# Designing a nanobody against C-factor

This site on C-factor, a protein from leotiomyceta, poses a mixed chemical problem. It is rich in arginine, yet its charged groups lie among hydrophobic side chains and exposed loop backbone. A binder must cover some of this surface while compensating the polar groups that it takes away from water.

Target sequence: MRMALTVPGVLHTEKSPSQIDAEKALHSFRVNTLGPLLLLKHLAPFLPTRSSGPASHVSSSSDGCLPPHAVYAMMAARVGSISDNRLGGWYSYRASKAGVFQLAKTLDAYLQASSGERAMAVALHPGTVRTDFTRAFWDGGRREMLEPDDAAAKLLKVLCDLDVAEGRGRCWDWRGEEVVP

Starting nanobody: QVQLVESGGGLVQAGGSLRLSCAASGRTDDIVAMGWFRQAPGKEREFVAAISLFVGGTYYADSVKGRFTISRDNAKNTVYLQMNSLKPEDTAVYYCAASVDPDIGIDYPDDYDYWGQGTQVTVSS

Folding the sequences together gives this model.
Amino acid sequence: MRMALTVPGVLHTEKSPSQIDAEKALHSFRVNTLGPLLLLKHLAPFLPTRSSGPASHVSSSSDGCLPPHAVYAMMAARVGSISDNRLGGWYSYRASKAGVFQLAKTLDAYLQASSGERAMAVALHPGTVRTDFTRAFWDGGRREMLEPDDAAAKLLKVLCDLDVAEGRGRCWDWRGEEVVP
Amino acid sequence: QVQLVESGGGLVQAGGSLRLSCAASGRTDDIVAMGWFRQAPGKEREFVAAISLFVGGTYYADSVKGRFTISRDNAKNTVYLQMNSLKPEDTAVYYCAASVDPDIGIDYPDDYDYWGQGTQVTVSS
């Protein structure tokens, strides 16, 4: 397996503590955090290890963008960053996405030992994308709102361009910039 | 569905003060942050200040910290930028911006959804 990208996500609005609903919060953690956690349990064994054969793939193959190493990517969000949390609100969404930052870091610590430079784990922040998730924002102003195909292309380019040594265990946005935890 | 209108720009001597206003109208209930950005001729738009509409936290670029103050009125539909100790390098078109998305970097102009038309601030030496 050379590349995996797990994309489940839900958002429930919570503008104040009084708007926290237990069932909606559990749904956020189940989809945004537990889902990716259980997926990595089942998919991580397919990542190449130090004892796997040599990387036989040429990085300049006819598809042109696959790196010589495997990348396991999990969909976070900027709201999951503690250091970037200046807006407040969205309590369960922020907490659930902060969990994904830890999943990427923790899986990558394991891969440093088991795979070395043959595999890495990362988290991603996709930006604002036109989906059901962002429907309330679609009548927006002059901000570039990404279409799903454009968002996927930008994220794939980020994944293809990341260096293992500098990229691993961190969260990266669609521009290729780090989202500091 | 949000409209932003800036006012209060003008010509002022170095060391002087100006107060910018940004009135928001339309579907303002979903706004999570408002901010001020500025653009000098031939330069990229840069962050000046922002305020969270949930907690009222204020944030400033290093170049204006201690001189500029962002605030909002009780109705929460208007934000102000009080600009004191103005310098010639503060000369720019100042833009008000608003976001309805919690997933923004508060100092990234590309992350804001709505923009005003801009107001010129000119600081003479």

Residues are numbered sequentially along each chain, without an antibody numbering scheme. All structures and outcomes here are computational predictions, untested by experiment.

The nanobody starts with all three binding loops engaged. CDR1 meets target K15 and W90, CDR2 meets these and target R86 and L87, and CDR3 extends across target V79 to R143 and R175. Each design is compared with its parent, the best sequence so far. All changes are in the nanobody, and target residues are identified as such.

1. The first design combines P102→V and D111→T in CDR3, and computed binding goes down. Valine rests against target V79 and W90, as proline did. Threonine gives up the salt bridge to target R175 for a backbone hydrogen bond to target R143. Although nanobody D110 takes over the bridge, D103 loses its hydrogen bond to target Y93. The cost could lie in losing proline's rigidity, aspartate's charge or both.

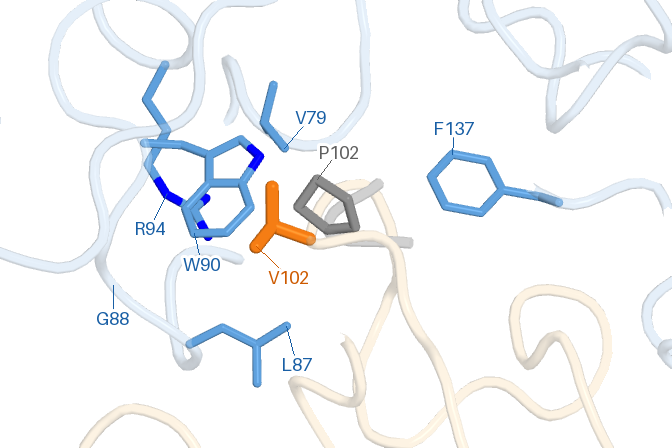
P102→V beside target V79 and W90, with the old side chain gray, the new one orange and target residues blue. Throughout, dashed lines are the polar contacts of just the one model drawn; the text counts only contacts that most of the models share.

2. With R27→I in CDR1 and D103→N in CDR3, computed binding goes up. Position 27 has no lasting target contact before or after. Asparagine keeps aspartate's hydrogen bonds to the backbone of target R78 and V79, and a neutral amide may be cheaper to bury there than a carboxylate. Elsewhere, D30 gains a salt bridge to target K15, A33 and P102 meet target L87, and V32 and F54 leave target W90. Neither change can be credited alone, and both pass into the new parent.

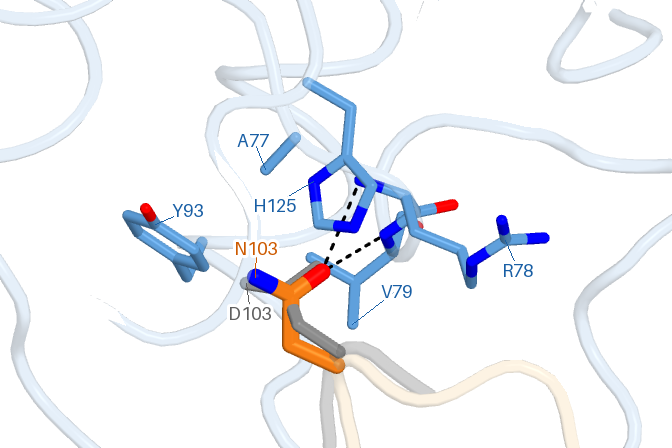
D103→N among target R78, V79, Y93 and H125.

3. Introducing N103→Y and Y108→W in CDR3 sends computed binding sharply down. In the parent, N103 bonds to target backbone, while Y108 lies against target R175 and hydrogen-bonds to target E177. The new complex cannot be modelled reliably, so its contacts are unknown. Tyrosine may be too large for the asparagine's place, and tryptophan lacks the hydroxyl of Y108.

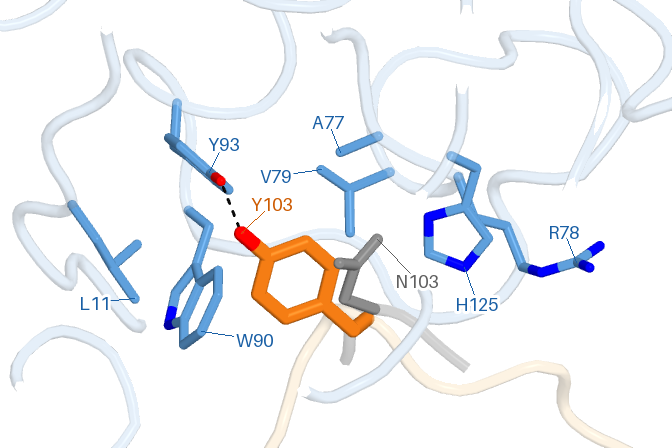
N103→Y with target R78, V79, W90, Y93 and H125.

4. Computed binding goes up with the single CDR2 change G57→S. Glycine made no persistent contact, whereas serine hydrogen-bonds to the backbone of target R86. Its small hydroxyl plausibly helps secure a loop already held by nanobody S52 and Y59. N103 also gains packing and a backbone hydrogen bond with target H125, though I106 slips off target L87. This design becomes the parent.

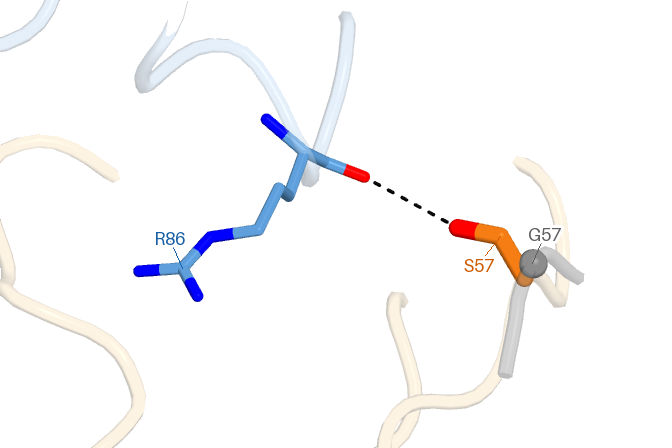
G57→S next to target R86.

5. Y59→D in CDR2 is paired with Y112→F in CDR3, and computed binding goes down. Aspartate still touches target R86, but replaces tyrosine's hydrogen bond to its backbone with a salt bridge. Neither ring at position 112 engages the target consistently. The nanobody shifts, and A33 and F54 lose contact with target L87. A bridge to a flexible side chain may position CDR2 less well than a bond to backbone, although the two changes are not separated.

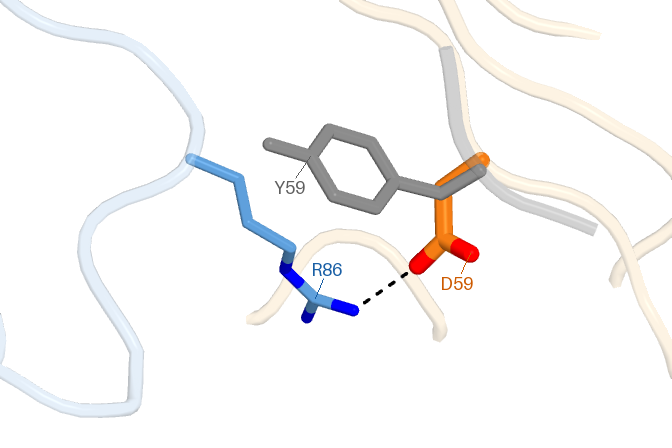
Y59→D next to target R86.

6. D110→E in CDR3 leaves computed binding about the same. Aspartate had no regular partner on the target, and the longer glutamate reaches target R175 to form a salt bridge. The attraction may be offset by the cost of dehydrating and ordering the side chains. The parent keeps D110.

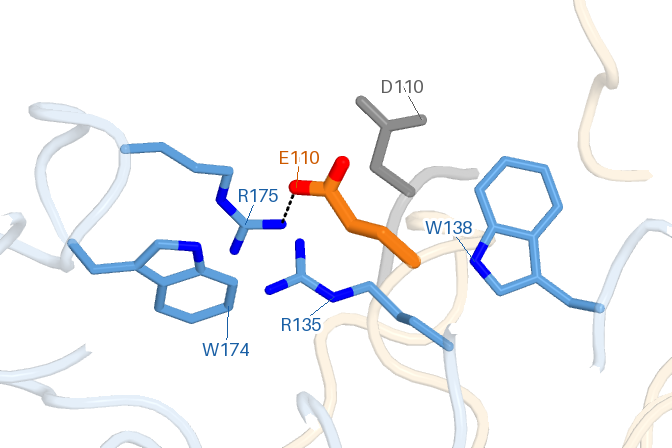
D110→E with target R135, W138, W174 and R175.

7. When CDR3 receives G105→A and I106→N, computed binding goes far down. Glycine only grazed target R78 and R86, whereas alanine presses against the first of these. Position 106 moves from target R86 to L87. The nanobody changes position, losing the hydrogen bonds from S52 to target L87 and from D29 to target K15. The loop may need glycine's backbone freedom, isoleucine's nonpolar surface or both.

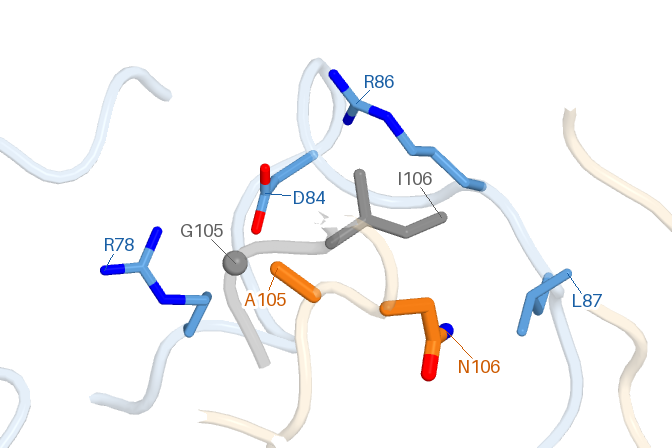
G105→A and I106→N near target R78, D84, R86 and L87.

8. F54→I in CDR2 comes with I104→T in CDR3, and computed binding goes up. Isoleucine keeps phenylalanine's contacts with target K15 and W90 but drops those with target L87, G88 and G89. Threonine only brushes target L87, against which I104 had rested. As the nanobody resettles, V32 meets target W90, D101 hydrogen-bonds to target T128, and N103 gains packing with target R78 while losing its backbone bond to target H125. The smaller side chains may together allow a better fit elsewhere. Both are carried forward.

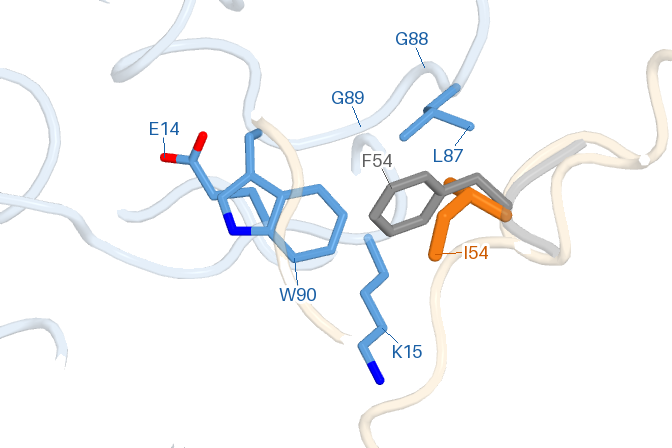
F54→I beside target K15 and the loop from L87 to W90.

9. Combining S52→R with the reversal I54→F, both in CDR2, drives computed binding steeply down. The parent's serine hydrogen-bonds to the backbone of target L87, and its isoleucine touches target K15 and W90. No dependable arrangement emerges for the new complex. Arginine probably struggles to fit where serine sat, although the restored ring may contribute.

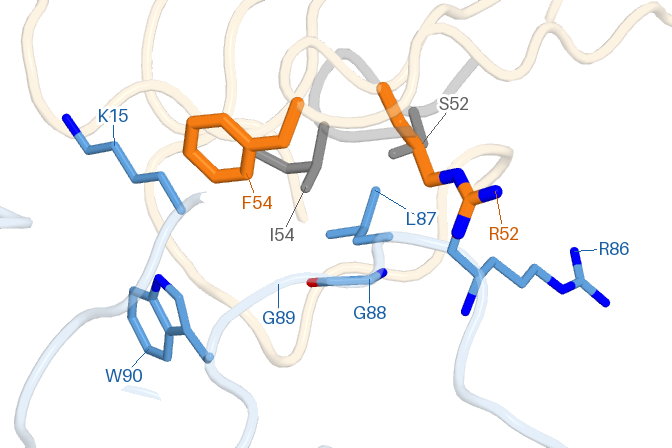
S52→R and I54→F with target K15 and the loop from R86 to W90.

10. On its own, T104→P in CDR3 takes computed binding a long way down. Proline makes fuller contact with target L87 than threonine did, but neighbouring N103 loses its hydrogen bonds to target Y93 and the V79 backbone, along with its packing against target H125. Proline restricts the main chain and has no amide hydrogen, so it probably distorts the loop that presents the asparagine.

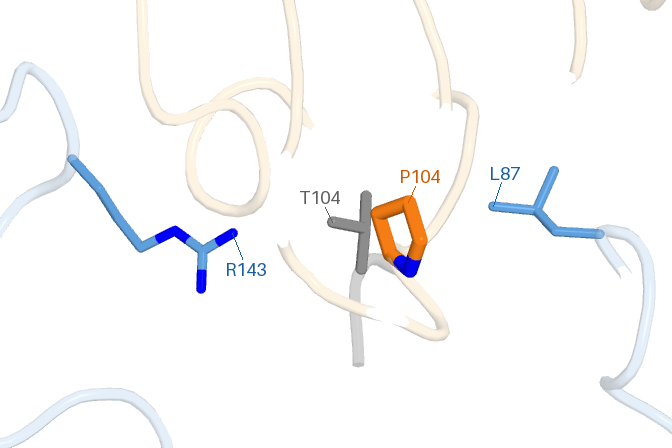
T104→P with target L87 and R143.

11. After I54→H in CDR2, computed binding goes down. Histidine touches target K15 and W90 just as isoleucine does, but A33 loses target L87, and S57 loses its bond to the backbone of target R86. A flat, polar ring seems less suited than a branched hydrocarbon to the lysine's carbon chain and the tryptophan's ring.

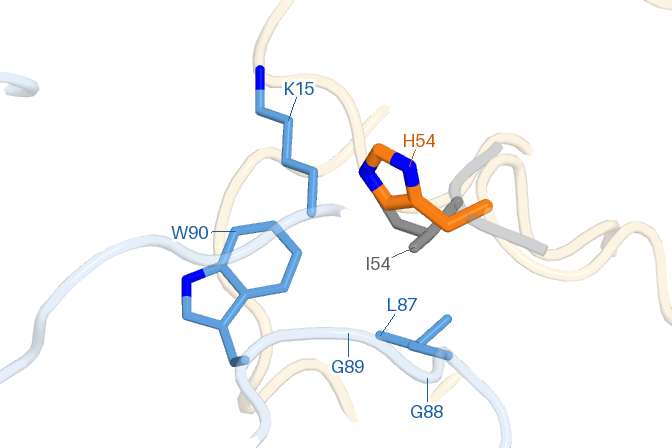
I54→H beside target K15, L87 and W90.

12. The CDR3 change D101→Y brings computed binding sharply down. The hydrogen bond to target T128 gives way to ring packing against target T128, F137 and R143. Meanwhile P102 separates from target V79, N103 stops packing against target R78, and A33 leaves target L87. The bulky ring appears to win its contacts by displacing its neighbours.

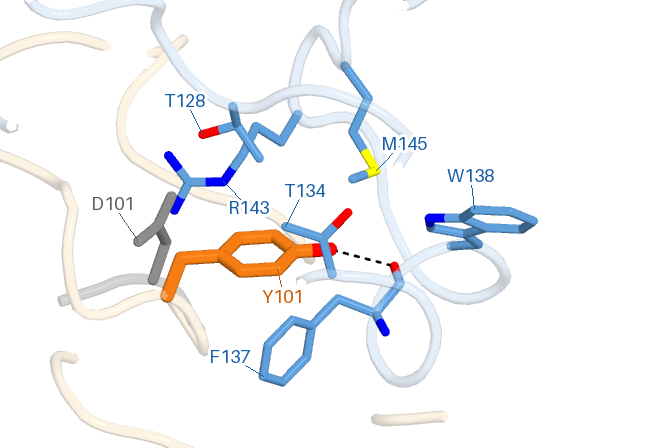
D101→Y among target T128, F137 and R143.

13. With I54→F in CDR2 and Y108→R in CDR3, computed binding goes down by a large margin. Phenylalanine retains contact with target K15 and W90. Arginine forms a salt bridge to target E177, but lacks tyrosine's contact with target R78 and puts positive charge close to target R175. N103 also loses its bond to the backbone of target R78, and P102 leaves target V79. Charge repulsion is a plausible cause, though its share cannot be separated from that of F54.

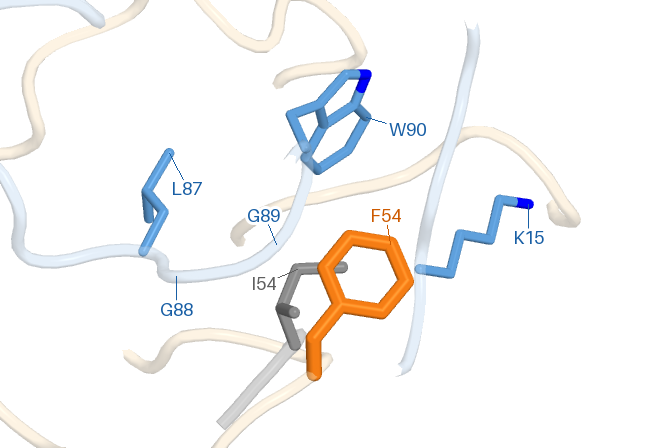
I54→F beside target K15, L87 and W90.

14. I54→E places an acid in CDR2, and computed binding goes far down. Glutamate touches target K15 without forming a salt bridge, and a hydrogen bond replaces isoleucine's packing against target W90. The nanobody moves, breaking the contacts of D29, V32 and A33 with target K15, W90 and L87, respectively. Together with histidine, this suggests that position 54 is best kept nonpolar, even beside a lysine.

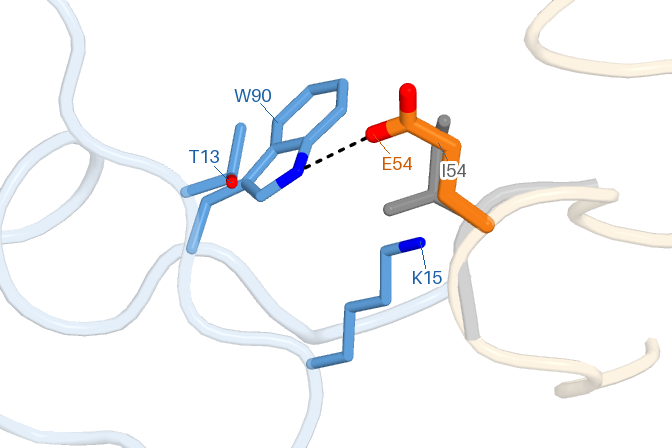
I54→E near target T13, K15 and W90, with the old binder laid onto the new pose.

15. Computed binding hardly moves with V55→I in CDR2. Valine skims the target loop from R86 to G88, and the larger isoleucine settles against target L87 and G88. Elsewhere, D101 loses its hydrogen bond to target T128, so gain and loss may cancel. V55 stays in the parent.

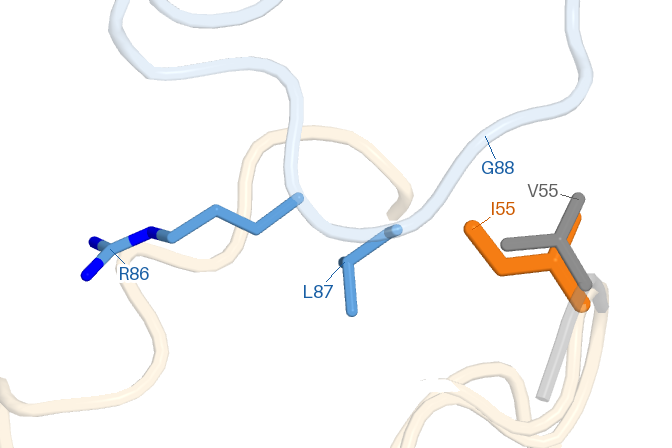
V55→I alongside target R86, L87 and G88.

16. V32→E in CDR1 and Y108→N in CDR3 together send computed binding down. Glutamate keeps valine's contact with target W90 and adds a hydrogen bond. Asparagine scarcely reaches target R175, giving up tyrosine's packing against target R78 and R175 and its bond to target E177. The salt bridge to target R175 passes from D111 to D110, and I54 leaves target W90. Losing the ring may explain the decline, but so may putting a charge against the tryptophan.

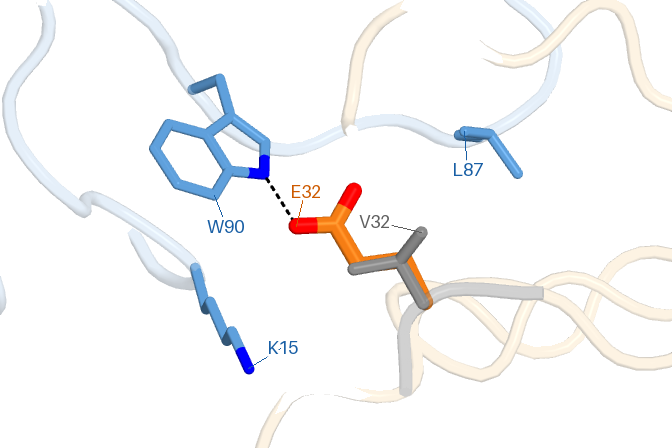
V32→E with target K15, L87 and W90.

17. With S52→F in CDR2 and D107→W in CDR3, computed binding goes steeply down. These changes remove the hydroxyl that bonded to the backbone of target L87 and the carboxylate that paired with target R86. The modelled complex is too uncertain to reveal new contacts. Crowding by large rings, added to the loss of polar partners, is a reasonable inference.

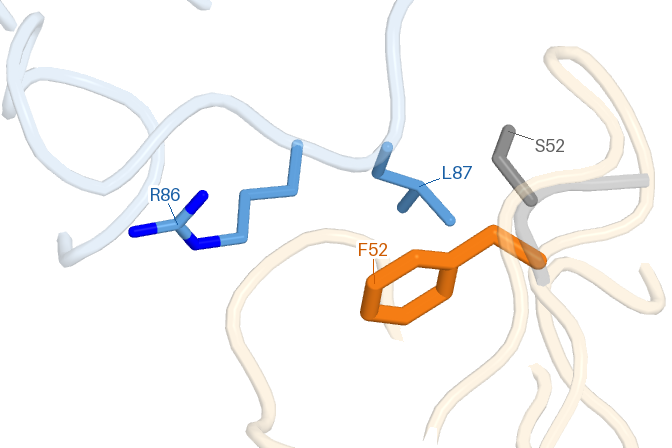
S52→F beside target R86 and L87.

18. Y114→F in CDR3 leaves computed binding essentially level. Tyrosine had no sustained contact, while phenylalanine lies against target G140 and G141. This extra packing seems to contribute little, and the change is not kept.

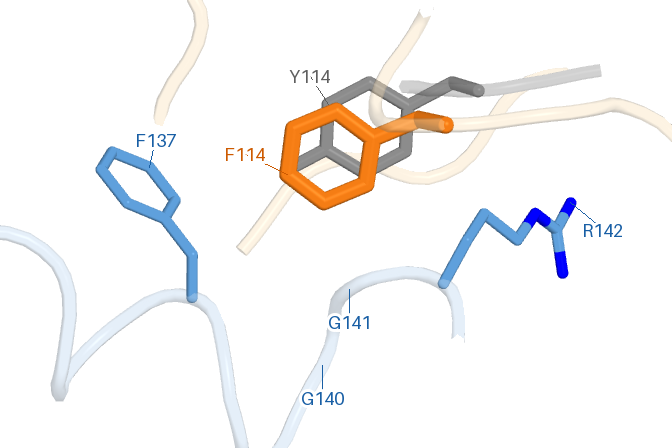
Y114→F near target F137, G140, G141 and R142.

The best design overall is design 8, which carries R27→I, F54→I, G57→S, D103→N and I104→T. Its computed binding is far above that of the starting nanobody, and its interface is predicted with confidence.

Final sequence: QVQLVESGGGLVQAGGSLRLSCAASGITDDIVAMGWFRQAPGKEREFVAAISLIVGSTYYADSVKGRFTISRDNAKNTVYLQMNSLKPEDTAVYYCAASVDPNTGIDYPDDYDYWGQGTQVTVSS

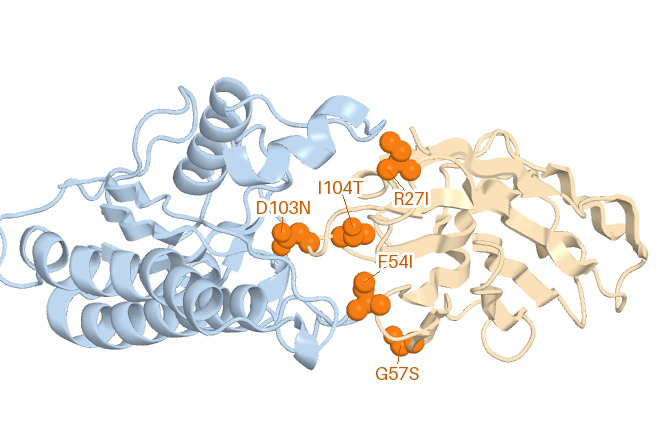
The whole final complex, with the target pale blue, the nanobody pale orange and side chains that differ from the start as orange spheres.

The predictions favor a binder that grips this target's exposed backbone with neutral polar side chains. S52, S57 and Y59 hold the target loop at R86 and L87, while N103 holds target R78 and V79. Of the retained changes, only serine at 57 shows its benefit in isolation. Compact nonpolar residues complete the core: V32, I54 and P102 surround target W90, and A33 and I106 meet target L87. Around them, the favored design uses a short acid at 101 for target T128, tyrosine at 108 for target R78, R175 and E177, and aspartates at 107, 111 and 113 for target R86, R175 and R143, respectively.

The predictions argue against histidine or glutamate at 54, a bulky ring at 101 and proline at 104. Less directly, because the changes come in pairs, they discourage large residues at 52 and 103 and the replacement of Y59, G105, I106 or Y108. An extra salt bridge or packing contact does not by itself raise computed binding, and the favored side chains are those that fit while leaving the hydrogen bonds to target R78, V79, R86 and L87 in place.